Side-chain variants of a minibinder against a nuclear transport factor 2 family protein

The target is a nuclear transport factor 2 family protein from Actinomycetes: MTVAEHTTGRFPAEAAVARYFAAIAGRDALAWAENFAADGRSEDPVGGEPVVGREALRAFQQGIFDAFPVMSLRPVTHYYGGHQAAVTWTGHVEADGRGADFDGVNTYEVGADGLIIRQKAFWDMAGVQQQLSQA

The starting minibinder is: MSEPEKRARAVLAEGEKVLRKLRRSPTVAAVGLRLLVVIRRLRKVAAELEGKGYEELEREIRRAIRELEEAFEAHIQ

Co-folded model of the target and the binder:
């Protein structure tokens, strides 16, 4: 064993975070949900009822894709510690001539198998809804 | 019942569930992302019915959207 082998994969949660955003960019709800542990959960936004389990997660994410033909979520700054991460992001959604821009922070807890146990999203849902509700 | 009408009725039922939760919840966040999604789904099914002779159902869908938006406004004041 050499010292060089210890410098790769410094942050256990990196791959799970990358898969999370890649699945959204590819609009792939199945890949998104399979990146969670079997009983993994998403709280989005924090304060609401969590979505638990891969099928519920897949349906949840597919519903967002179906509702917003234009959707982007771009990670900006990544912070890692232990098996956890915090990632700031910017987001944009559009449908039927209505749009909203927003930003937030996601946190991730990742298991030893590399899958997301718990993901949380902190963002102003009321503000986004106000942007989307223009007459 | 036609396929577009079935979809519209399903989304209306979901909208009523979200509305009840919104009215009983202490915050908008407690309802979660479903509020945003269901309003969008209601608009989509209304568009699918437009010009196809479903005027009463379209009116019902628009009423559901207004009720959701009004209940949302009541939370943020």
């Amino acid at each position: 064993m050499t010292v060089a082998e210890h410098t790769t994969g410094r942050f256990p949660a990196e791959a799970a975070v990358a898969r999370y955003f890649a699945a959204i960019a590819g609009r792939d709800a199945l890949a998104w949900a399979e990146n969670f542990a079997a009983d993994g959960r998403s709280e989005d936004p924090v304060g609401g009822e969590p979505v638990v389990g891969r099928e519920a997660l897949r349906a949840f994410q597919q519903g967002i894709f179906d509702a917003f033909p234009v959707m982007s979520l771009r990670p900006v700054t990544h912070y890692y510690g232990g098996h956890q991460a915090a990632v700031t992001w910017t987001g944009h959604v559009e449908a039927d001539g209505r749009g909203a821009d927003f930003d937030g922070v996601n946190t991730y807890e990742v298991g030893a198998d590399g899958l997301i146990i718990r993901q949380k999203a902190f963002w102003d849902m009321a503000g986004v809804q106000q942007q989307l509700s223009q007459a | 019942m036609s396929e577009p009408e079935k979809r519209a009725r399903a989304v209306l039922a979901e909208g009523e569930k979200v509305l009840r939760k919104l009215r009983r919840s202490p915050t908008v966040a407690a309802v979660g992302l479903r509020l945003l999604v269901v309003i969008r789904r209601l608009r989509k099914v209304a568009a699918e019915l437009e010009g196809k002779g479903y005027e009463e159902l379209e009116r019902e869908i628009r009423r559901a959207i207004r009720e959701l938006e009004e209940a949302f406004e009541a939370h943020i004041q």

All structures and effects described here are computed predictions, assessed at the binding interface, rather than measurements.

The first variant, F72Y, is less likely to bind than the starting design, by the model. Phe72, in the binder's third helix, rests against target Ala126, Gln129 and Gln130. The added hydroxyl may fit poorly there, but the variant cannot be placed reliably, so the cause is uncertain.

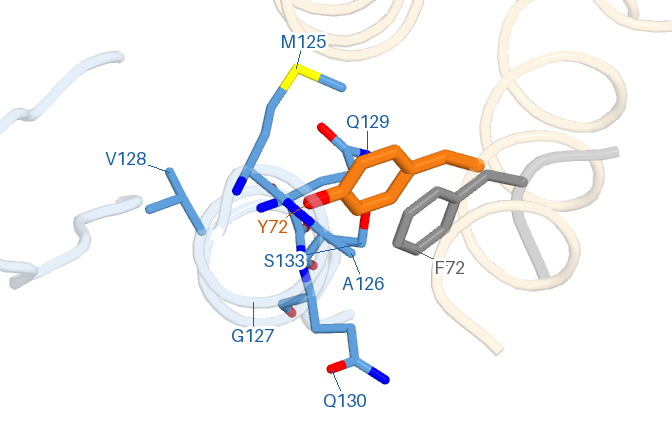
F72Y overlaid on the earlier pose near Ala126 and Gln129, with the old side chain gray, the new orange and target residues blue. Each close-up shows one of several predicted models, with close polar atoms joined by dashes; the discussion ignores those that don't recur across predictions.

L33T, in the second helix, raises the predicted likelihood of binding and becomes the working design. Threonine keeps leucine's contacts with target Phe60 and Ile64, gives up Trp123 and hydrogen-bonds to the backbone of Asp44. A small polar residue seems to suit this boundary between hydrophobic surface and loop.

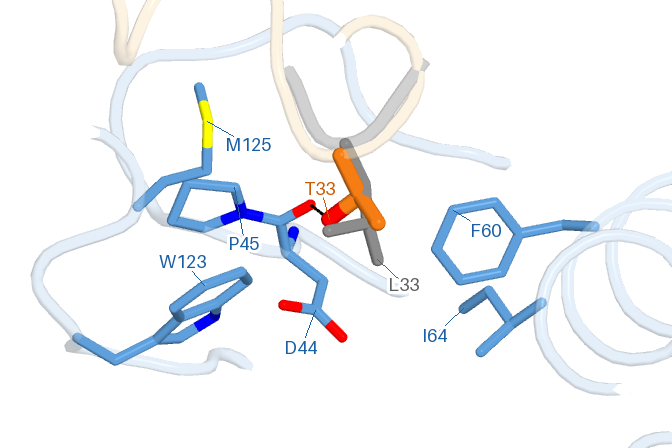
L33T beside target Asp44, Phe60 and Ile64.

With L36R and E69G, modelled binding is far less likely, and no reliable complex emerges. Binder Leu36 lies against target Phe68, Trp123, Met125 and Gln129, whereas Glu69 only grazes the target. Burying a charge or loosening a helix with glycine could each be responsible.

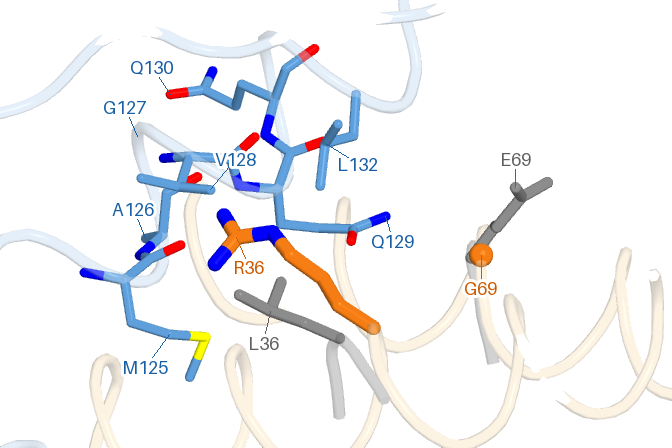
L36R and E69G overlaid on the earlier pose near target Met125 and Gln129.

A29E is more likely to bind, by the model, and is kept. This binder loop position retains its backbone hydrogen bond with target Gly48, and the longer side chain reaches Pro45. The added packing apparently outweighs any repulsion from target Asp124 nearby.

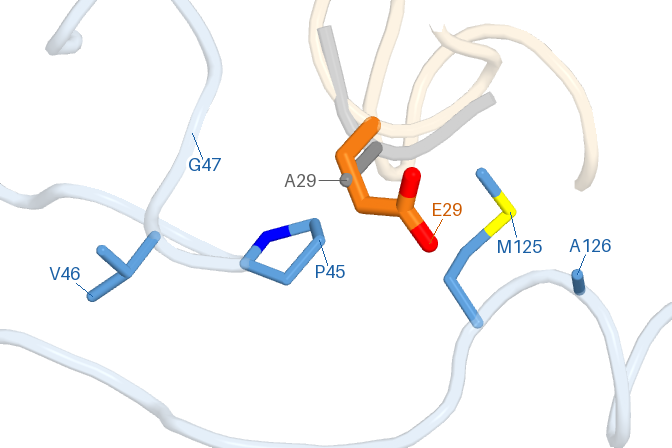
A29E beside target Pro45, Val46 and Gly47.

R41L with A47K makes predicted binding far more likely, and both join the working design. Arg41 has no stable partner, but leucine settles against target Asp66 and Ala67, while binder Lys44 gains a hydrogen bond to the Asp66 backbone. Position 47 makes no lasting contact in either structure, which points to the leucine without isolating its effect.

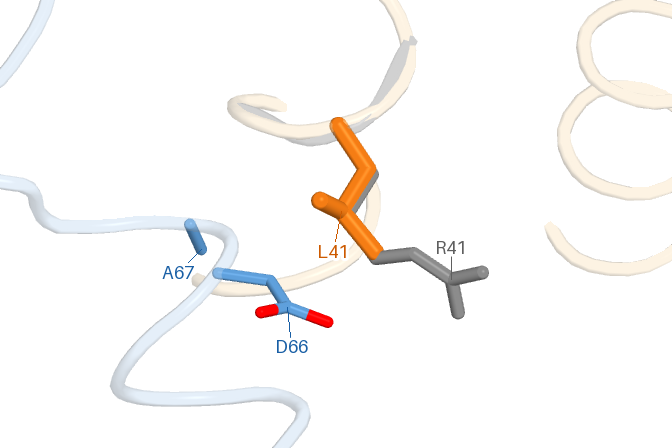
R41L beside target Asp66 and Ala67.

T33Y lowers the modelled chance of binding. Tyrosine touches target Asp44, Phe60, Ile64 and Trp123 but lacks threonine's hydrogen bond to the Asp44 backbone. As with leucine, extra bulk here seems a poor trade.

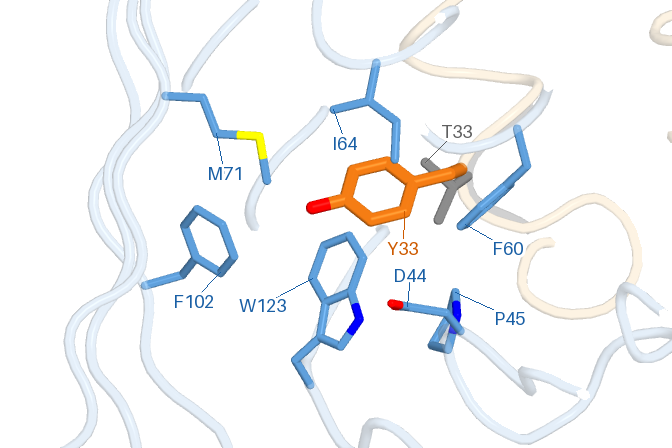
T33Y among target Asp44, Phe60 and Trp123.

The model rates L41Y less likely to bind than the working design. Tyrosine still meets target Asp66 and Ala67 and adds a hydrogen bond to the Gly63 backbone, but binder Val37 loses Gly63. The ring may disturb the fit between the helices.

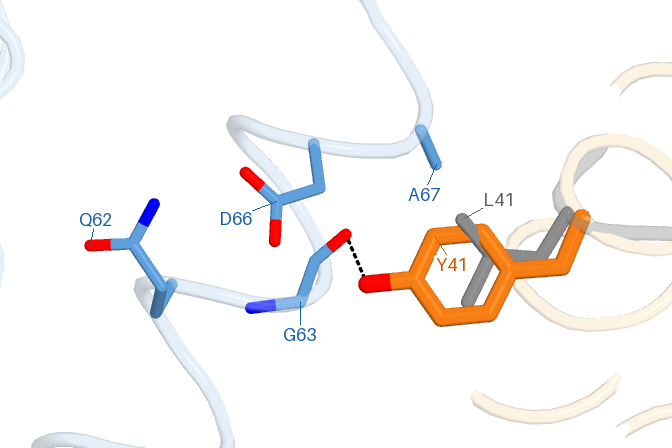
L41Y beside target Gly63, Asp66 and Ala67.

Together, K21R and R40Y make binding more likely in the prediction and are carried forward. Binder position 21 keeps its salt bridge to target Glu49. Tyr40 gives up arginine's hydrogen bond to target Gln129, retains Ala67, Phe68, Ala95 and Leu132, and adds Asp96 and Arg98. Binder Leu35 and Phe72 also pick up target Met125. A neutral ring may suit this largely nonpolar patch beside Arg98 better than a positive charge, although neither mutation is tested alone.

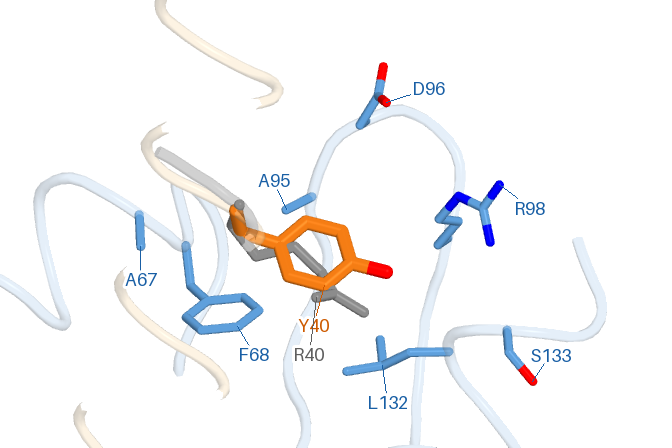
R40Y among target Phe68, Asp96 and Arg98.

The variant carrying Y40W and I76Y is less likely to bind, by the model. Trp40 hydrogen-bonds to target Gln129 but leaves Ala67, and Tyr76 keeps target Ala126 but loses Gln130. Either larger side chain could be shifting the binder.

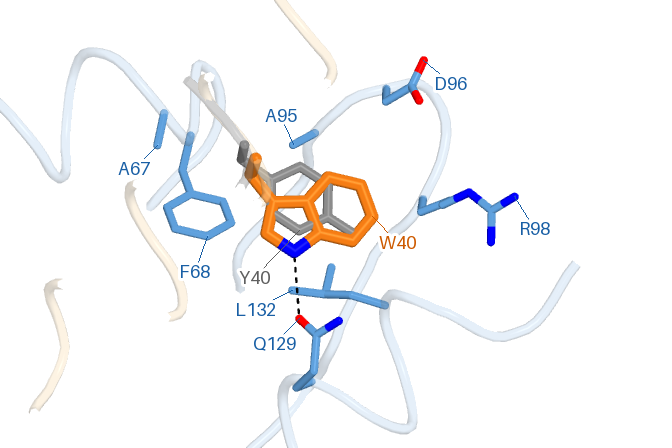
Y40W near target Ala67, Phe68 and Gln129.

L41F leaves the design far less likely to bind in the model. Phenylalanine meets the same target residues, Asp66 and Ala67, so local contacts do not explain the drop. Farther away, binder Thr33 loses hydrogen bonding to target Asp44 and binder Leu35 leaves target Met125, suggesting that the ring changes how the helix sits.

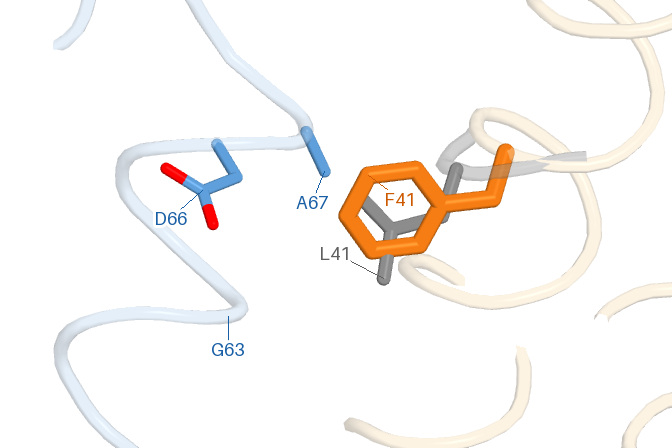
L41F beside target Asp66 and Ala67.

Pairing E29S with L36I sharply reduces the predicted likelihood of binding. Serine preserves the backbone bond to target Gly48 but loses Pro45 and Gly47. Isoleucine adds target Phe68 and Val128, while binder Leu35 and Phe72 part from target Met125. Both the lost loop packing and isoleucine's branching near the backbone may contribute.

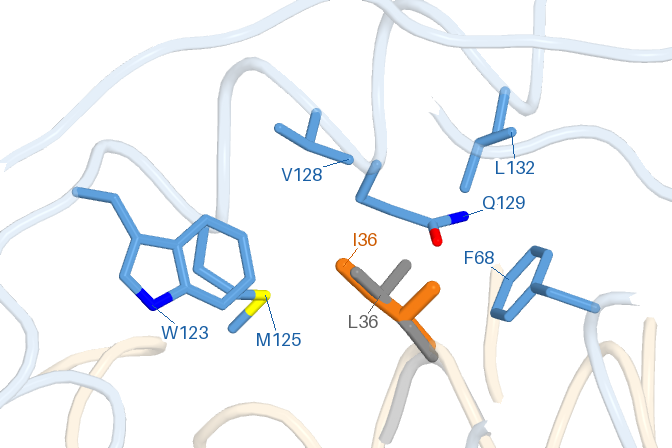
L36I among target Phe68, Trp123 and Val128.

E29G with F72T is far less likely to bind, by the model. Glycine keeps only the backbone bond to target Gly48 and may make the loop more flexible. Threonine reaches target Gln129 but no longer Met125 or Ala126. Packing thins at both sites, and their shares of the loss cannot be separated.

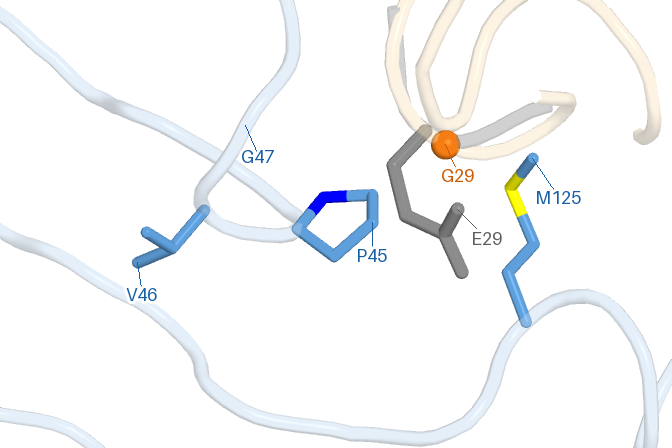
E29G beside target Pro45 and Gly47.

For P4E with L36V, the computed chance of binding falls. Binder position 4 has no stable target contact before or after. Val36 touches target Phe68 and Met125 but loses Trp123 and Gln129, so its shorter reach is a plausible cause.

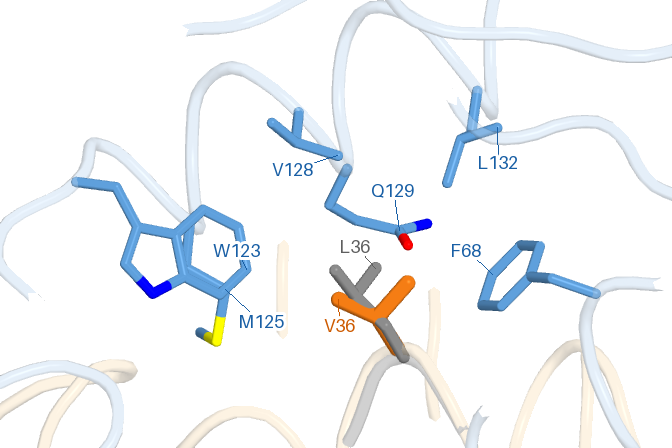
L36V among target Phe68, Trp123 and Met125.

V28M and Y40V together make modelled binding far less likely. Met28 adds target Ala126 to its contact with Met125, while Val40 loses target Asp96, Arg98 and Leu132. Methionine might crowd the binder's loop, or valine, a poor helix former, might unsettle the second helix.

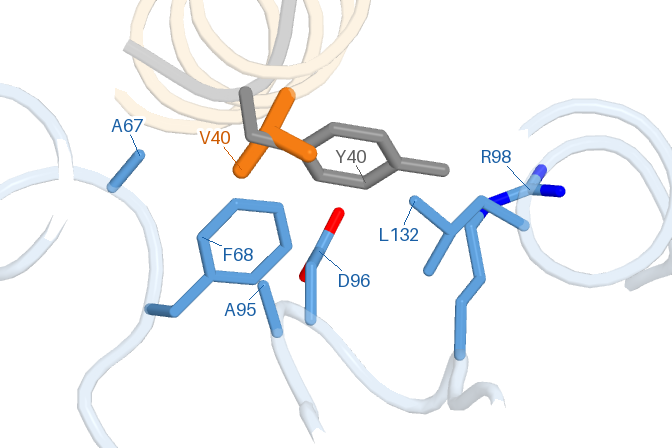
Y40V near target Phe68, Ala95 and Leu132.

Y40A with A64M is about as likely to bind as the working design, by the model, and is not adopted. Ala40 touches only target Ala67 and Phe68, and binder position 64 has no steady partner. Binder Glu69 gains a hydrogen bond to target Ser133, while Thr33 loses some bonding to target Asp44. Unless Met64 compensates, the tyrosine ring is dispensable, so its loss alone may not explain the preceding result.

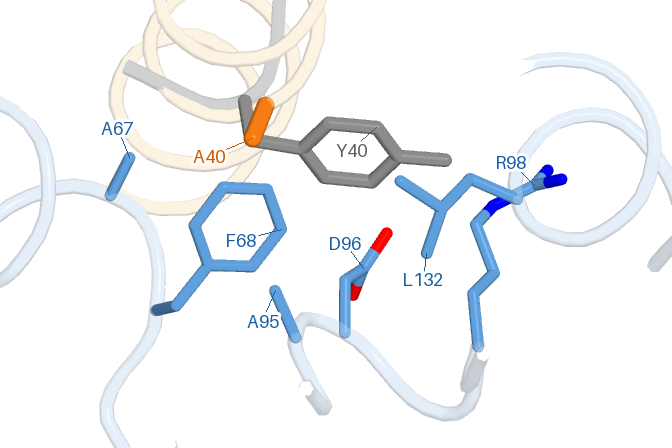
Y40A near target Ala67 and Phe68.

E16D with I76V leaves the predicted chance of binding essentially unchanged, and the working design stands. Binder position 16 makes no lasting contact, and Val76 holds target Ala126 while releasing Gln130, a contact that appears to matter little.

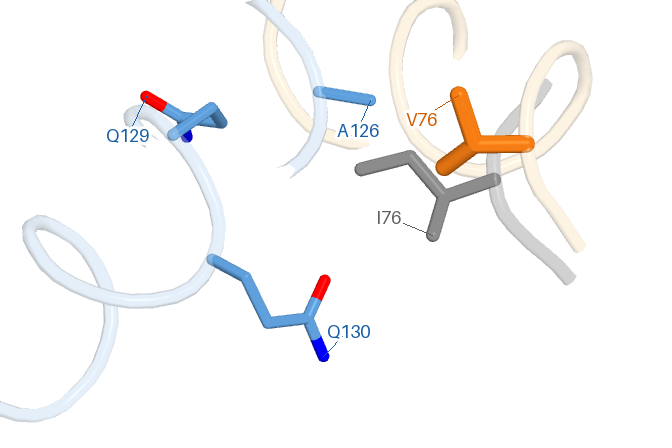
I76V beside target Ala126 and Gln130.

L41A is far less likely to bind, according to the model. Where leucine covers target Asp66 and Ala67, alanine only brushes Ala67, and binder Thr33 and Leu35 lose the same contacts as with L41F. Alanine seems too small for this site, and the aromatic rings too bulky.

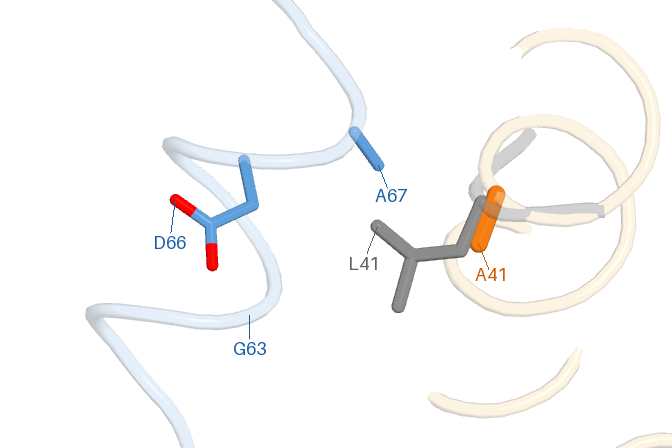
L41A beside target Asp66 and Ala67.

With L35I and L36A, predicted binding becomes far less likely. In the working design both leucines contact target Met125, and Leu36 also meets Trp123 and Gln129. Alanine would probably leave a gap there, but the variant's placement is too uncertain to confirm this.

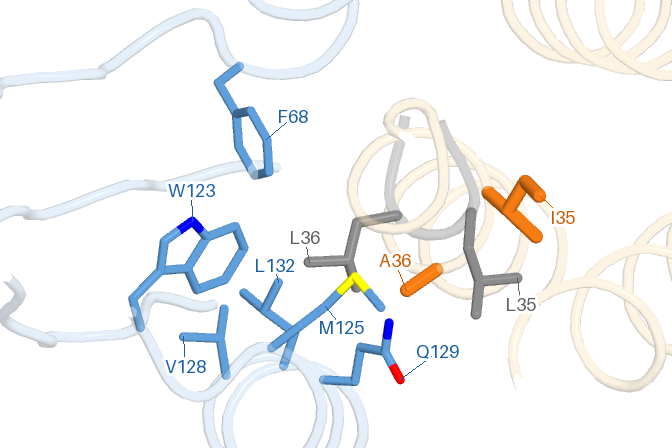
L36A and L35I near target Trp123, Met125 and Gln129.

The best design combines K21R, A29E, L33T, R40Y, R41L and A47K and is, by the model, far more likely to bind than the start: MSEPEKRARAVLAEGEKVLRRLRRSPTVEAVGTRLLVVIYLLRKVAKELEGKGYEELEREIRRAIRELEEAFEAHIQ

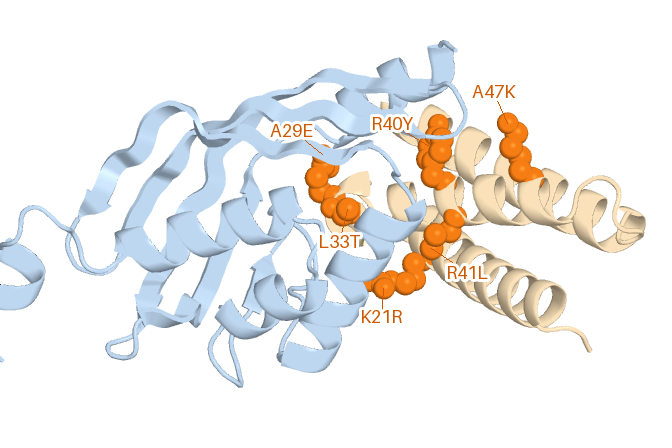
The final complex, with the target pale blue, the binder pale orange and side chains differing from the start as orange spheres.

The predictions favor a binder whose second helix carries the interface with closely fitted side chains. The clearest preferences, from single mutations, are for a small hydrogen-bonding threonine at position 33, facing target Asp44, Phe60 and Ile64, and a medium-sized aliphatic leucine at 41, facing Asp66 and Ala67. Leucine is also favored at 36, against target Trp123 and Met125, though every replacement comes with a second mutation. Position 40 accepts tyrosine near target Phe68 and Ala95, or alanine when accompanied by Met64.

Around that helix, the model favors Glu29 against the target loop from Pro45 to Gly48, and Phe72 against target Met125, Ala126 and Gln129. Binder Arg21, Arg43 and Lys47 form salt bridges in the final complex, the first with target Glu49 and the others with Asp96, but their separate value is untested. The predictions disfavor aromatic rings at 33 and 41, alanine at 41 and tyrosine at 72, and, less certainly, charged, shortened or beta-branched residues at 36 and very small ones at 29.